Client: The target is a glyoxalase family protein from Bifidobacterium, with this sequence: MIDHITLHVSDVGRSLEFYTRLLAPLGYITKVRHGETVGFGANDGTPRSDFYLSPRPASVEPSPQAAAPEQPSPVTHIAFRADGESSVRRFHQAGIAAGGKDNGEAGPRDYHPGYYAAFIVDPDGNNIEAVVDWSHHATLPAASPRDS

The starting design is a 68-residue minibinder: GRTYIYYVFLKLRDKNGNFITFMYFEFESSDPNVSDAEIVARAVREAQRIFPDVATAELIEVEREEAQ

Backbone model:
Amino acid sequence: MIDHITLHVSDVGRSLEFYTRLLAPLGYITKVRHGETVGFGANDGTPRSDFYLSPRPASVEPSPQAAAPEQPSPVTHIAFRADGESSVRRFHQAGIAAGGKDNGEAGPRDYHPGYYAAFIVDPDGNNIEAVVDWSHHATLPAASPRDS
Amino acid sequence: GRTYIYYVFLKLRDKNGNFITFMYFEFESSDPNVSDAEIVARAVREAQRIFPDVATAELIEVEREEAQ
């Protein structure tokens, strides 16, 4: 289980506004602010945050072409669990309204059973997904027994 | 009766006017005409549960939708 992810962004104020809108349909809120770092998590009455925005480290490179998109790497891809197809649709709508770029409308995907997802590109080019699948509709077994 | 869903986006500040964070906030009401002042008051109370120093909020956007 991943405990948290930190996304380094070019403009924390811009990304904070974007992600506050984008992740709200998924039940995320801002929960902590420490200097320029902002943490998001579920509105669950706890201090837990699992998604953080931090400023990109200051470039030490004097060359503009070496700094701005010096890593033409593929977008970082992060998928958030949604609690239903309606939440996935609202995520996509919120992302477009927040100025994100459409990267896949809400709809079924042929990945595994019940997979329903939407994709939005964030202000820095990252591919952000909301997804629900068969596991959301499945009845979980009573407290998973340990095998070891 | 009819139920409306309010989708609200706000900027939060402390008593000195310093920026704290943005807030997305939604709620249901049978009233299609909930005032901006009441929306802000609800949002500030909720925000203070997480960020106690919140004193004011700037209402950036409100959308209303009739629940299906």
């Amino acid at each position: 289980m991943i405990d948290h992810i930190t996304l380094h962004v070019s403009d924390v104020g811009r990304s904070l506004e974007f992600y506050t809108r984008l992740l709200a349909p998924l039940g995320y809120i801002t929960k902590v602010r420490h200097g320029e770092t902002v943490g998001f998590g579920a509105n669950d009455g706890t201090p837990r945050s699992d998604f953080y925005l931090s400023p990109r480290p200051a470039s030490v490179e004097p060359s503009p072409q070496a700094a701005a998109p010096e890593q033409p790497s593929p977008v970082t891809h992060i998928a958030f669990r949604a609690d239903g197809e309606s939440s996935v649709r609202r995520f996509h709508q919120a992302g477009i309204a927040a100025g994100g770029k459409d990267n896949g409308e809400a709809g079924p995907r042929d990945y595994h059973p019940g997979y329903y997802a939407a994709f939005i590109v964030d202000p820095d080019g990252n591919n952000i997904e909301a997804v629900v699948d068969w596991s959301h509709h499945a009845t979980l077994p009573a407290a998973s027994p340990r095998d070891s | 009766g009819r139920t409306y869903i309010y989708y609200v986006f706000l900027k939060l500040r402390d008593k000195n006017g310093n920026f704290i964070t943005f807030m997305y906030f939604e709620f249901e009401s049978s009233d299609p005409n909930v005032s901006d002042a009441e929306i802000v008051a609800r949002a500030v109370r909720e925000a203070q549960r997480i960020f106690p120093d919140v004193a004011t909020a700037e209402l950036i956007e409100v959308e209303r939708e009739e629940a299906q």

How does it sit?

Consultant: The structures and binding outcomes here are all computed, and none has been measured. On the binder's first two strands, F9 and F22 lie against a target helix around E17 and T20, and Y24 meets the target's A24. From the binder, F19 rests on L16, E61 forms a salt bridge with R21, and I20 makes a backbone hydrogen bond to R33. The binder's I50 and F51 cover the target strand from I29 to V32.

Client: What does I to Y at position 50, in the binder's helix, do?

Consultant: It comes out ahead in the prediction and becomes the template, the design that further replacements build on. Tyrosine keeps isoleucine's contacts with the target's I29 and K31, reaches G45, and hydrogen-bonds to N43 and the backbone of D44 and G45. Its ring and hydroxyl seem to suit a greasy patch beside a polar loop. The binder's F22 and E46 also gain hydrogen bonds, to T30 and N43 respectively.

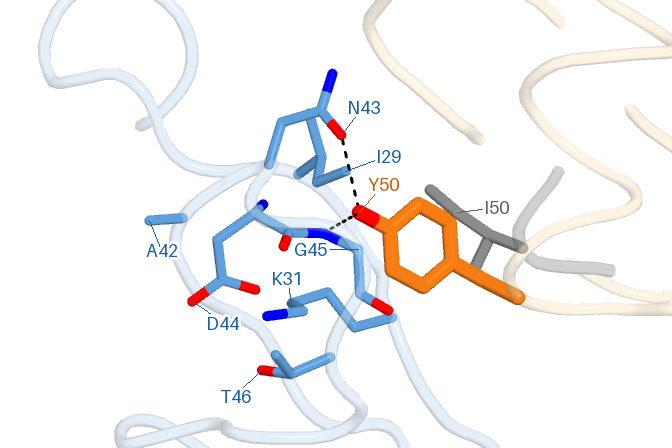
I to Y at position 50, with the old side chain gray, the new one orange, and target residues including I29, K31 and N43 blue. The close-ups each come from a single predicted structure, whose polar contacts are dashed; a bond that most other predictions lack is treated as absent in the text.

Client: And F to E at position 51, in the adjoining loop?

Consultant: That mutant is a far poorer predicted binder. Phenylalanine covers the target's T30, K31 and V32, whereas with glutamate the binder cannot be placed reliably. Burying a charge there is probably costly.

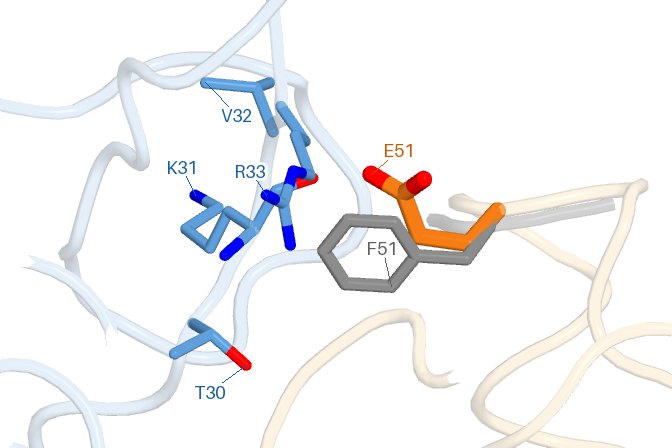
F to E at position 51, overlaid on the template's pose near target T30 to R33.

Client: What about Y to K at position 50?

Consultant: It falls far behind in the prediction. No dependable binding arrangement emerges. Lysine lacks the ring that lies on the target's I29 and K31, and its charge may be unwelcome near K31.

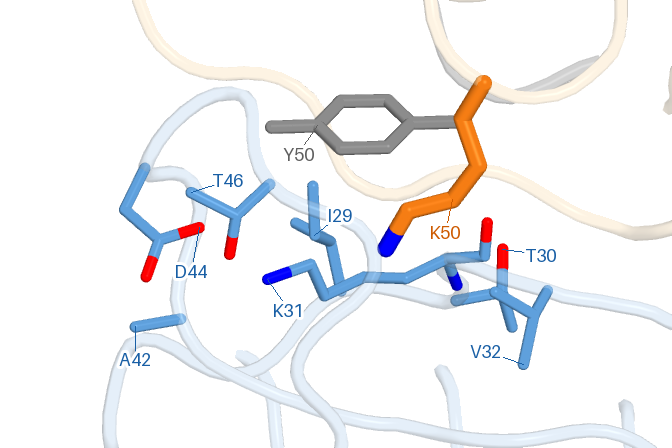
Y to K at position 50, overlaid on the template's pose near target I29, K31 and D44.

Client: Suppose we combine Y to F at position 7, Y to A at position 24 and E to N at position 26, all on strands.

Consultant: Together they outperform the template in silico, and all are carried forward. Binder position 7, previously without a steady partner, now leans on the target's R90. Alanine at 24 trades tyrosine's packing against the target's A24 for light contact with it, T20 and I29. The binder's N26 grazes the target's A24, where glutamate had no stable contact. Less bulk may let the sheet settle, but no single replacement can take the credit.

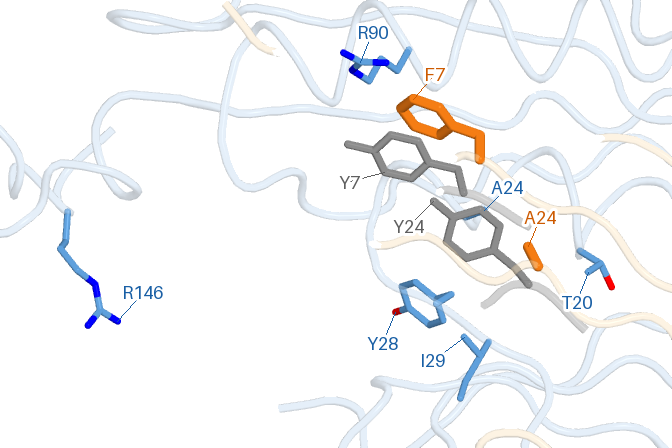
Y to A at position 24 and Y to F at position 7, with target residues including T20, A24 and R90.

Client: How does Y to K at position 50 fare on this new template?

Consultant: It underperforms by a wide margin again. The binder's placement is uncertain, so the strand replacements apparently cannot make up for losing tyrosine's packing and hydrogen bonds.

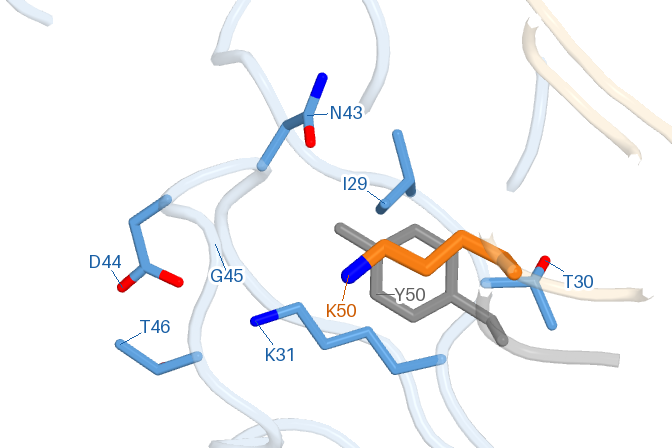
Y to K at position 50, with target residues including I29, K31 and N43.

Client: What happens with I to D at position 60, on the third strand?

Consultant: The prediction is about level, so the template stays. Isoleucine only brushes the target's R21, and aspartate finds no lasting partner despite that nearby positive charge. The binder's F9 loses contact with E17 at no evident cost.

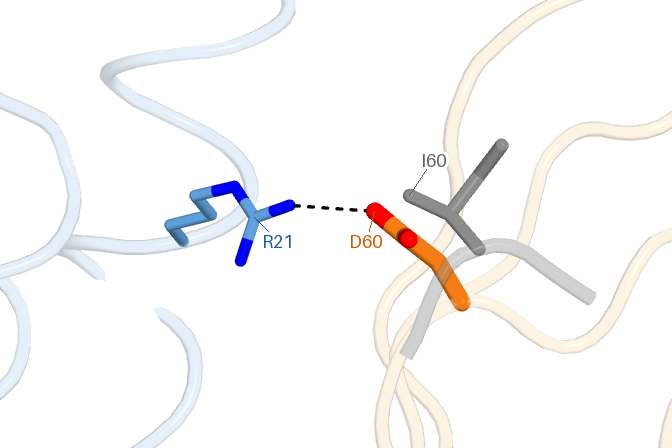
I to D at position 60, beside target R21.

Client: And going back from Y to I at position 50?

Consultant: That makes a poorer predicted binder. Isoleucine holds only the target's K31 and has no hydroxyl to offer the N43 to G45 loop, which likely explains the drop.

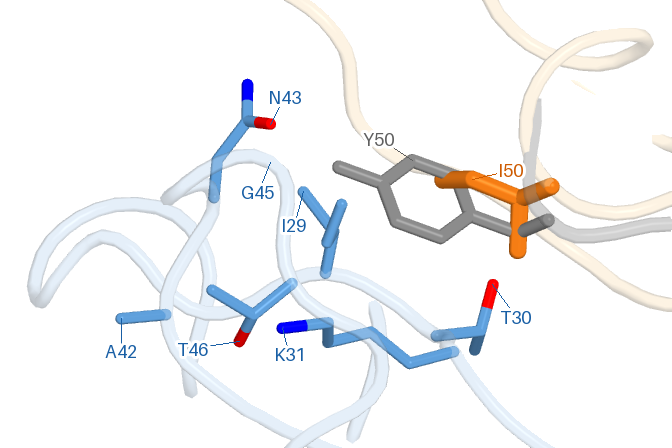
Y to I at position 50, with target residues including K31, N43 and G45.

Client: What of A to Q at position 24?

Consultant: This mutant comes out behind in the prediction. Glutamine presses against the target's A24 but gives up alanine's light contacts with T20 and I29. A longer, polar side chain may fit poorly so close to the target helix.

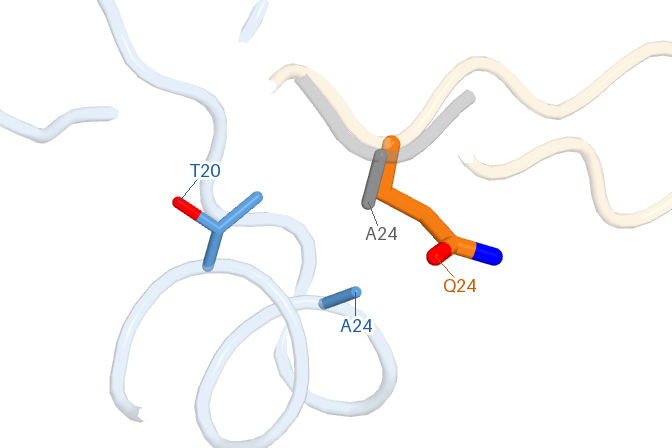
A to Q at position 24, facing target T20 and A24.

Client: How about E to D at position 46, in the helix?

Consultant: It performs much like the template in silico and is not kept. Glutamate only skims the target's N43 in this template, and the shorter aspartate loses touch, suggesting that contact matters little.

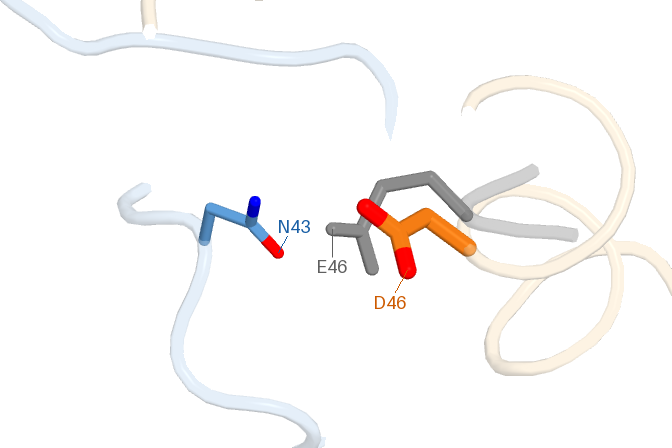
E to D at position 46, near target N43.

Client: And Y to E at position 50?

Consultant: It is a much poorer predicted binder. Glutamate still lies against the target's I29 and K31, but the hydrogen bonds to the loop vanish, as does the one from the binder's F22 to T30. A carboxylate cannot donate hydrogen bonds as tyrosine can, and the target's D44 may repel it.

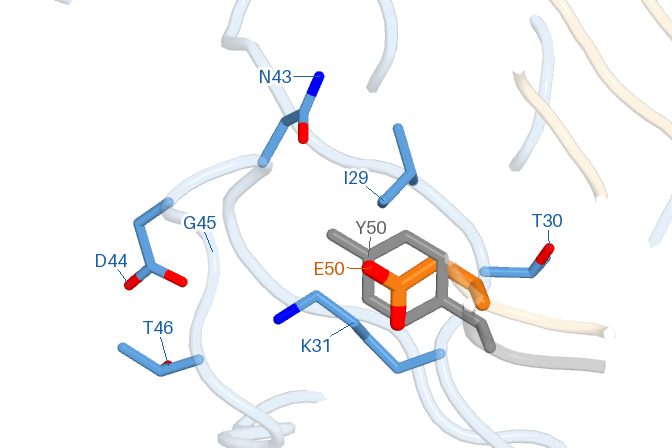
Y to E at position 50, with target residues including I29, K31 and D44.

Client: Take F to Y at position 22, N to E at position 26 and F to Y at position 51 together.

Consultant: The combination lands far behind in the prediction. The binder adopts a different pose. Position 22, on its second strand, leaves the target's L16, E17 and T30 and lies against T20 and R21. E26 forms a salt bridge with R90 in place of grazing the target's A24. Y51 leaves K31 and V32, meeting I29 and hydrogen-bonding to T30. The new polar bonds apparently cannot repay the lost fit, though blame is hard to divide.

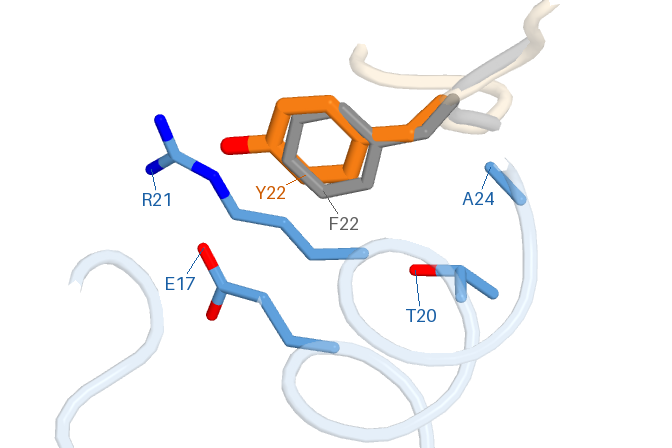
F to Y at position 22, with the old binder overlaid on the new pose, near target E17, T20, R21 and A24.

Client: What does F to I at position 51 give?

Consultant: Roughly a tie in silico, so phenylalanine stays. Isoleucine keeps only the target's K31, but the binder's T21 picks up T30 and R33, and its M23 meets I29. Those contacts may compensate, and a ring seems optional here.

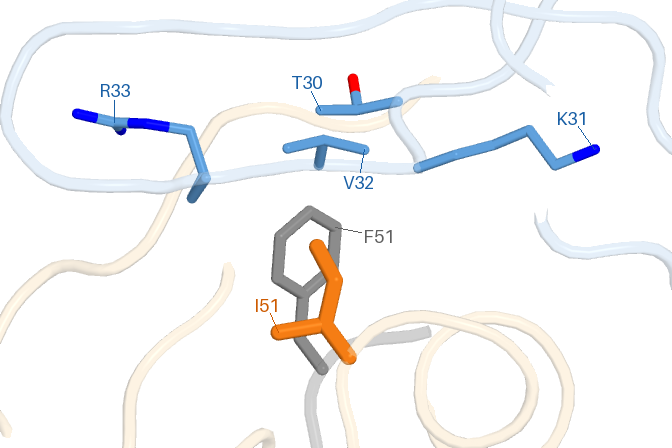
F to I at position 51, beside target T30 to R33.

Client: And F to Y at position 51 alone?

Consultant: It underperforms the template in silico. Tyrosine retains the packing against the target's T30, K31 and V32 and adds hydrogen bonds to the backbone of K31 and V32, so the contacts don't explain the loss. With glutamate also trailing, the site may prefer purely nonpolar side chains.

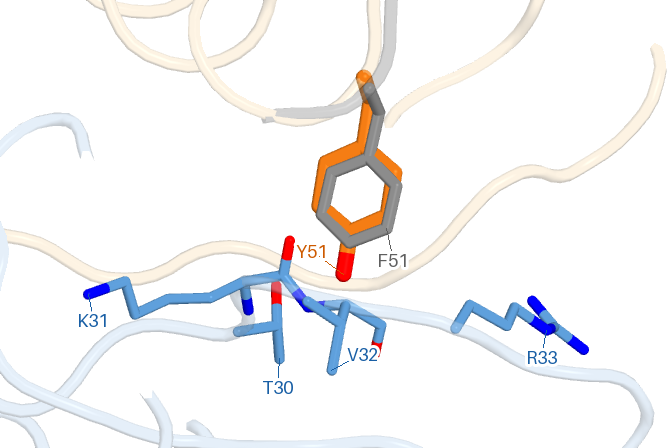
F to Y at position 51, beside target T30 to R33.

Client: What about E to K at position 61, on the third strand?

Consultant: Predicted binding is essentially unchanged, and the template stands. The salt bridge to the target's R21 disappears, while the binder's M23 gains contact with I29. That charge pair looks dispensable.

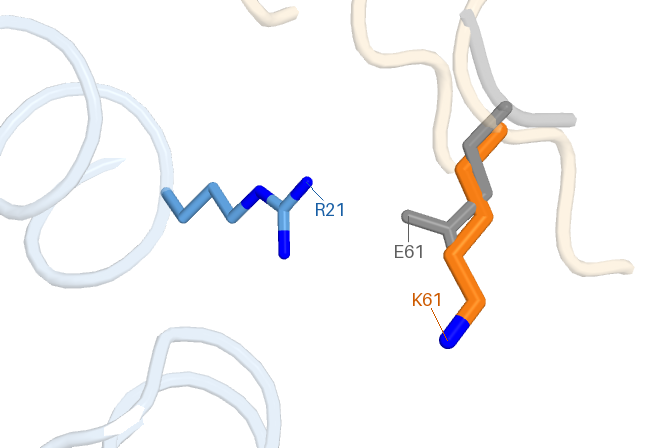
E to K at position 61, near target R21.

Client: And F to R at position 19, in a loop?

Consultant: The mutant is a poorer predicted binder. Phenylalanine rests on the target's L16, whereas arginine merely brushes R33. That probably swaps useful hydrophobic contact for an encounter between like charges.

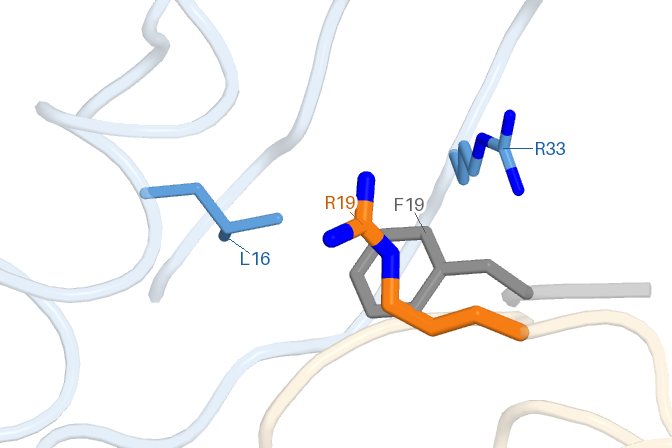
F to R at position 19, with target L16 and R33.

Client: How does F to V at position 9, on the first strand, turn out?

Consultant: It is a better predicted binder and becomes the template. Valine keeps the target's R21 but gives up E17 and T20. Meanwhile, the binder's A24 settles against the target's A24, its N26 hydrogen-bonds to that residue's backbone, and its E65 reaches R90. Removing the ring plausibly lets the sheet sit closer.

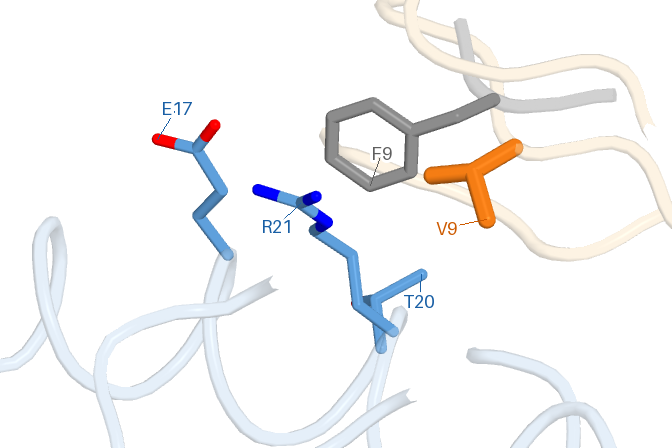
F to V at position 9, facing target E17, T20 and R21.

Client: What follows from T to L at position 21, on the second strand?

Consultant: It comes out behind in the prediction. Threonine lightly touches the target's L16, T30 and R33, while leucine nestles against L16 and V38. That extra packing doesn't account for a loss, though threonine's branched shape may suit the strand better.

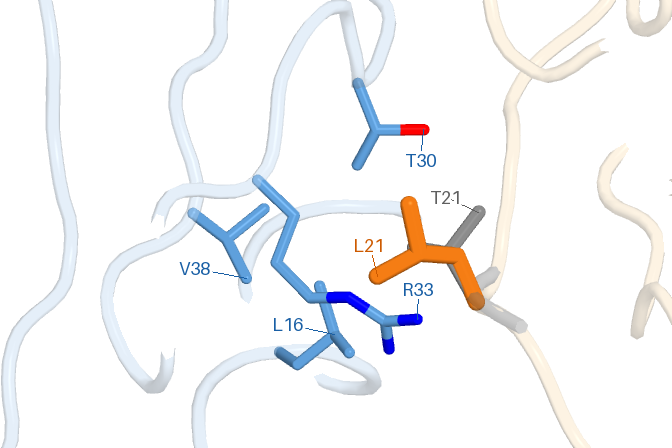
T to L at position 21, with target L16, T30, R33 and V38.

Client: And E to L at position 63, on the third strand?

Consultant: The prediction hardly moves, and glutamate stays. Neither side chain contacts the target steadily, so the added hydrophobicity seems to have nothing to bury against.

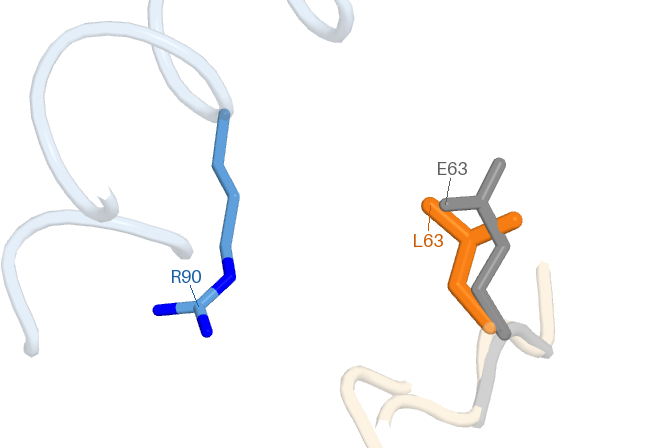
E to L at position 63, with target R90.

Client: What does Y to I at position 50 do on the current template?

Consultant: It underperforms in silico here too. Isoleucine keeps only the target's K31, and the binder's E46 also loses its hydrogen bond to N43. New contacts from the binder's T21 and M23 to T30 apparently cannot replace the hold on the loop.

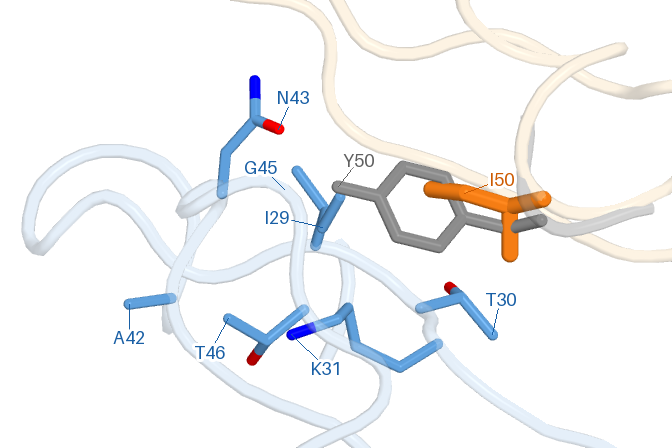
Y to I at position 50, with target residues including T30, K31 and N43.

Client: Which design is best overall?

Consultant: The one carrying F7, V9, A24, N26 and Y50. It is a far better predicted binder than the start, with a confidently modelled interface, and its sequence is: GRTYIYFVVLKLRDKNGNFITFMAFNFESSDPNVSDAEIVARAVREAQRYFPDVATAELIEVEREEAQ

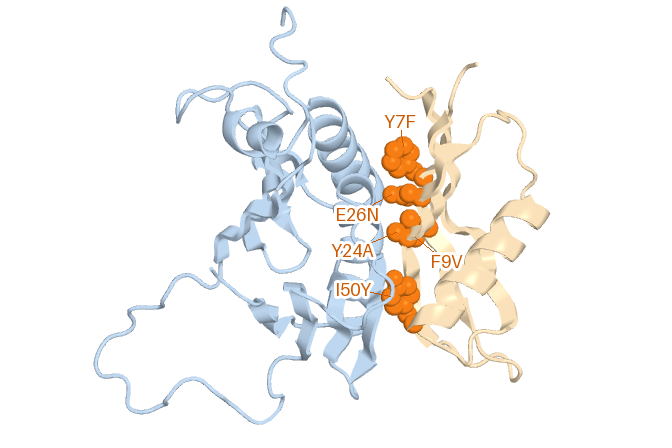
The final complex, with the target pale blue, the binder pale orange, and side chains that differ from the start as orange spheres.

Client: So what does this target want from a binder?

Consultant: The predictions favor tyrosine at binder position 50, lying on the target's I29 and K31 while hydrogen-bonding to the N43 to G45 loop. They favor a nonpolar residue at 51, either phenylalanine or isoleucine, and phenylalanine at 19 against L16. Binder strand positions 20 and 22 supply backbone hydrogen bonds, and F22 covers the target helix, although it is never varied alone. Facing that helix, small side chains do best, with valine at 9 and alanine at 24, and threonine is preferred to leucine at 21. F7 and N26 add contacts whose separate worth is unknown, while the replacements at 46, 60, 61 and 63 make little difference.

The predictions argue against the charged replacements at 19, 50 and 51, a hydroxyl at 51, and extra bulk at 9 or 24.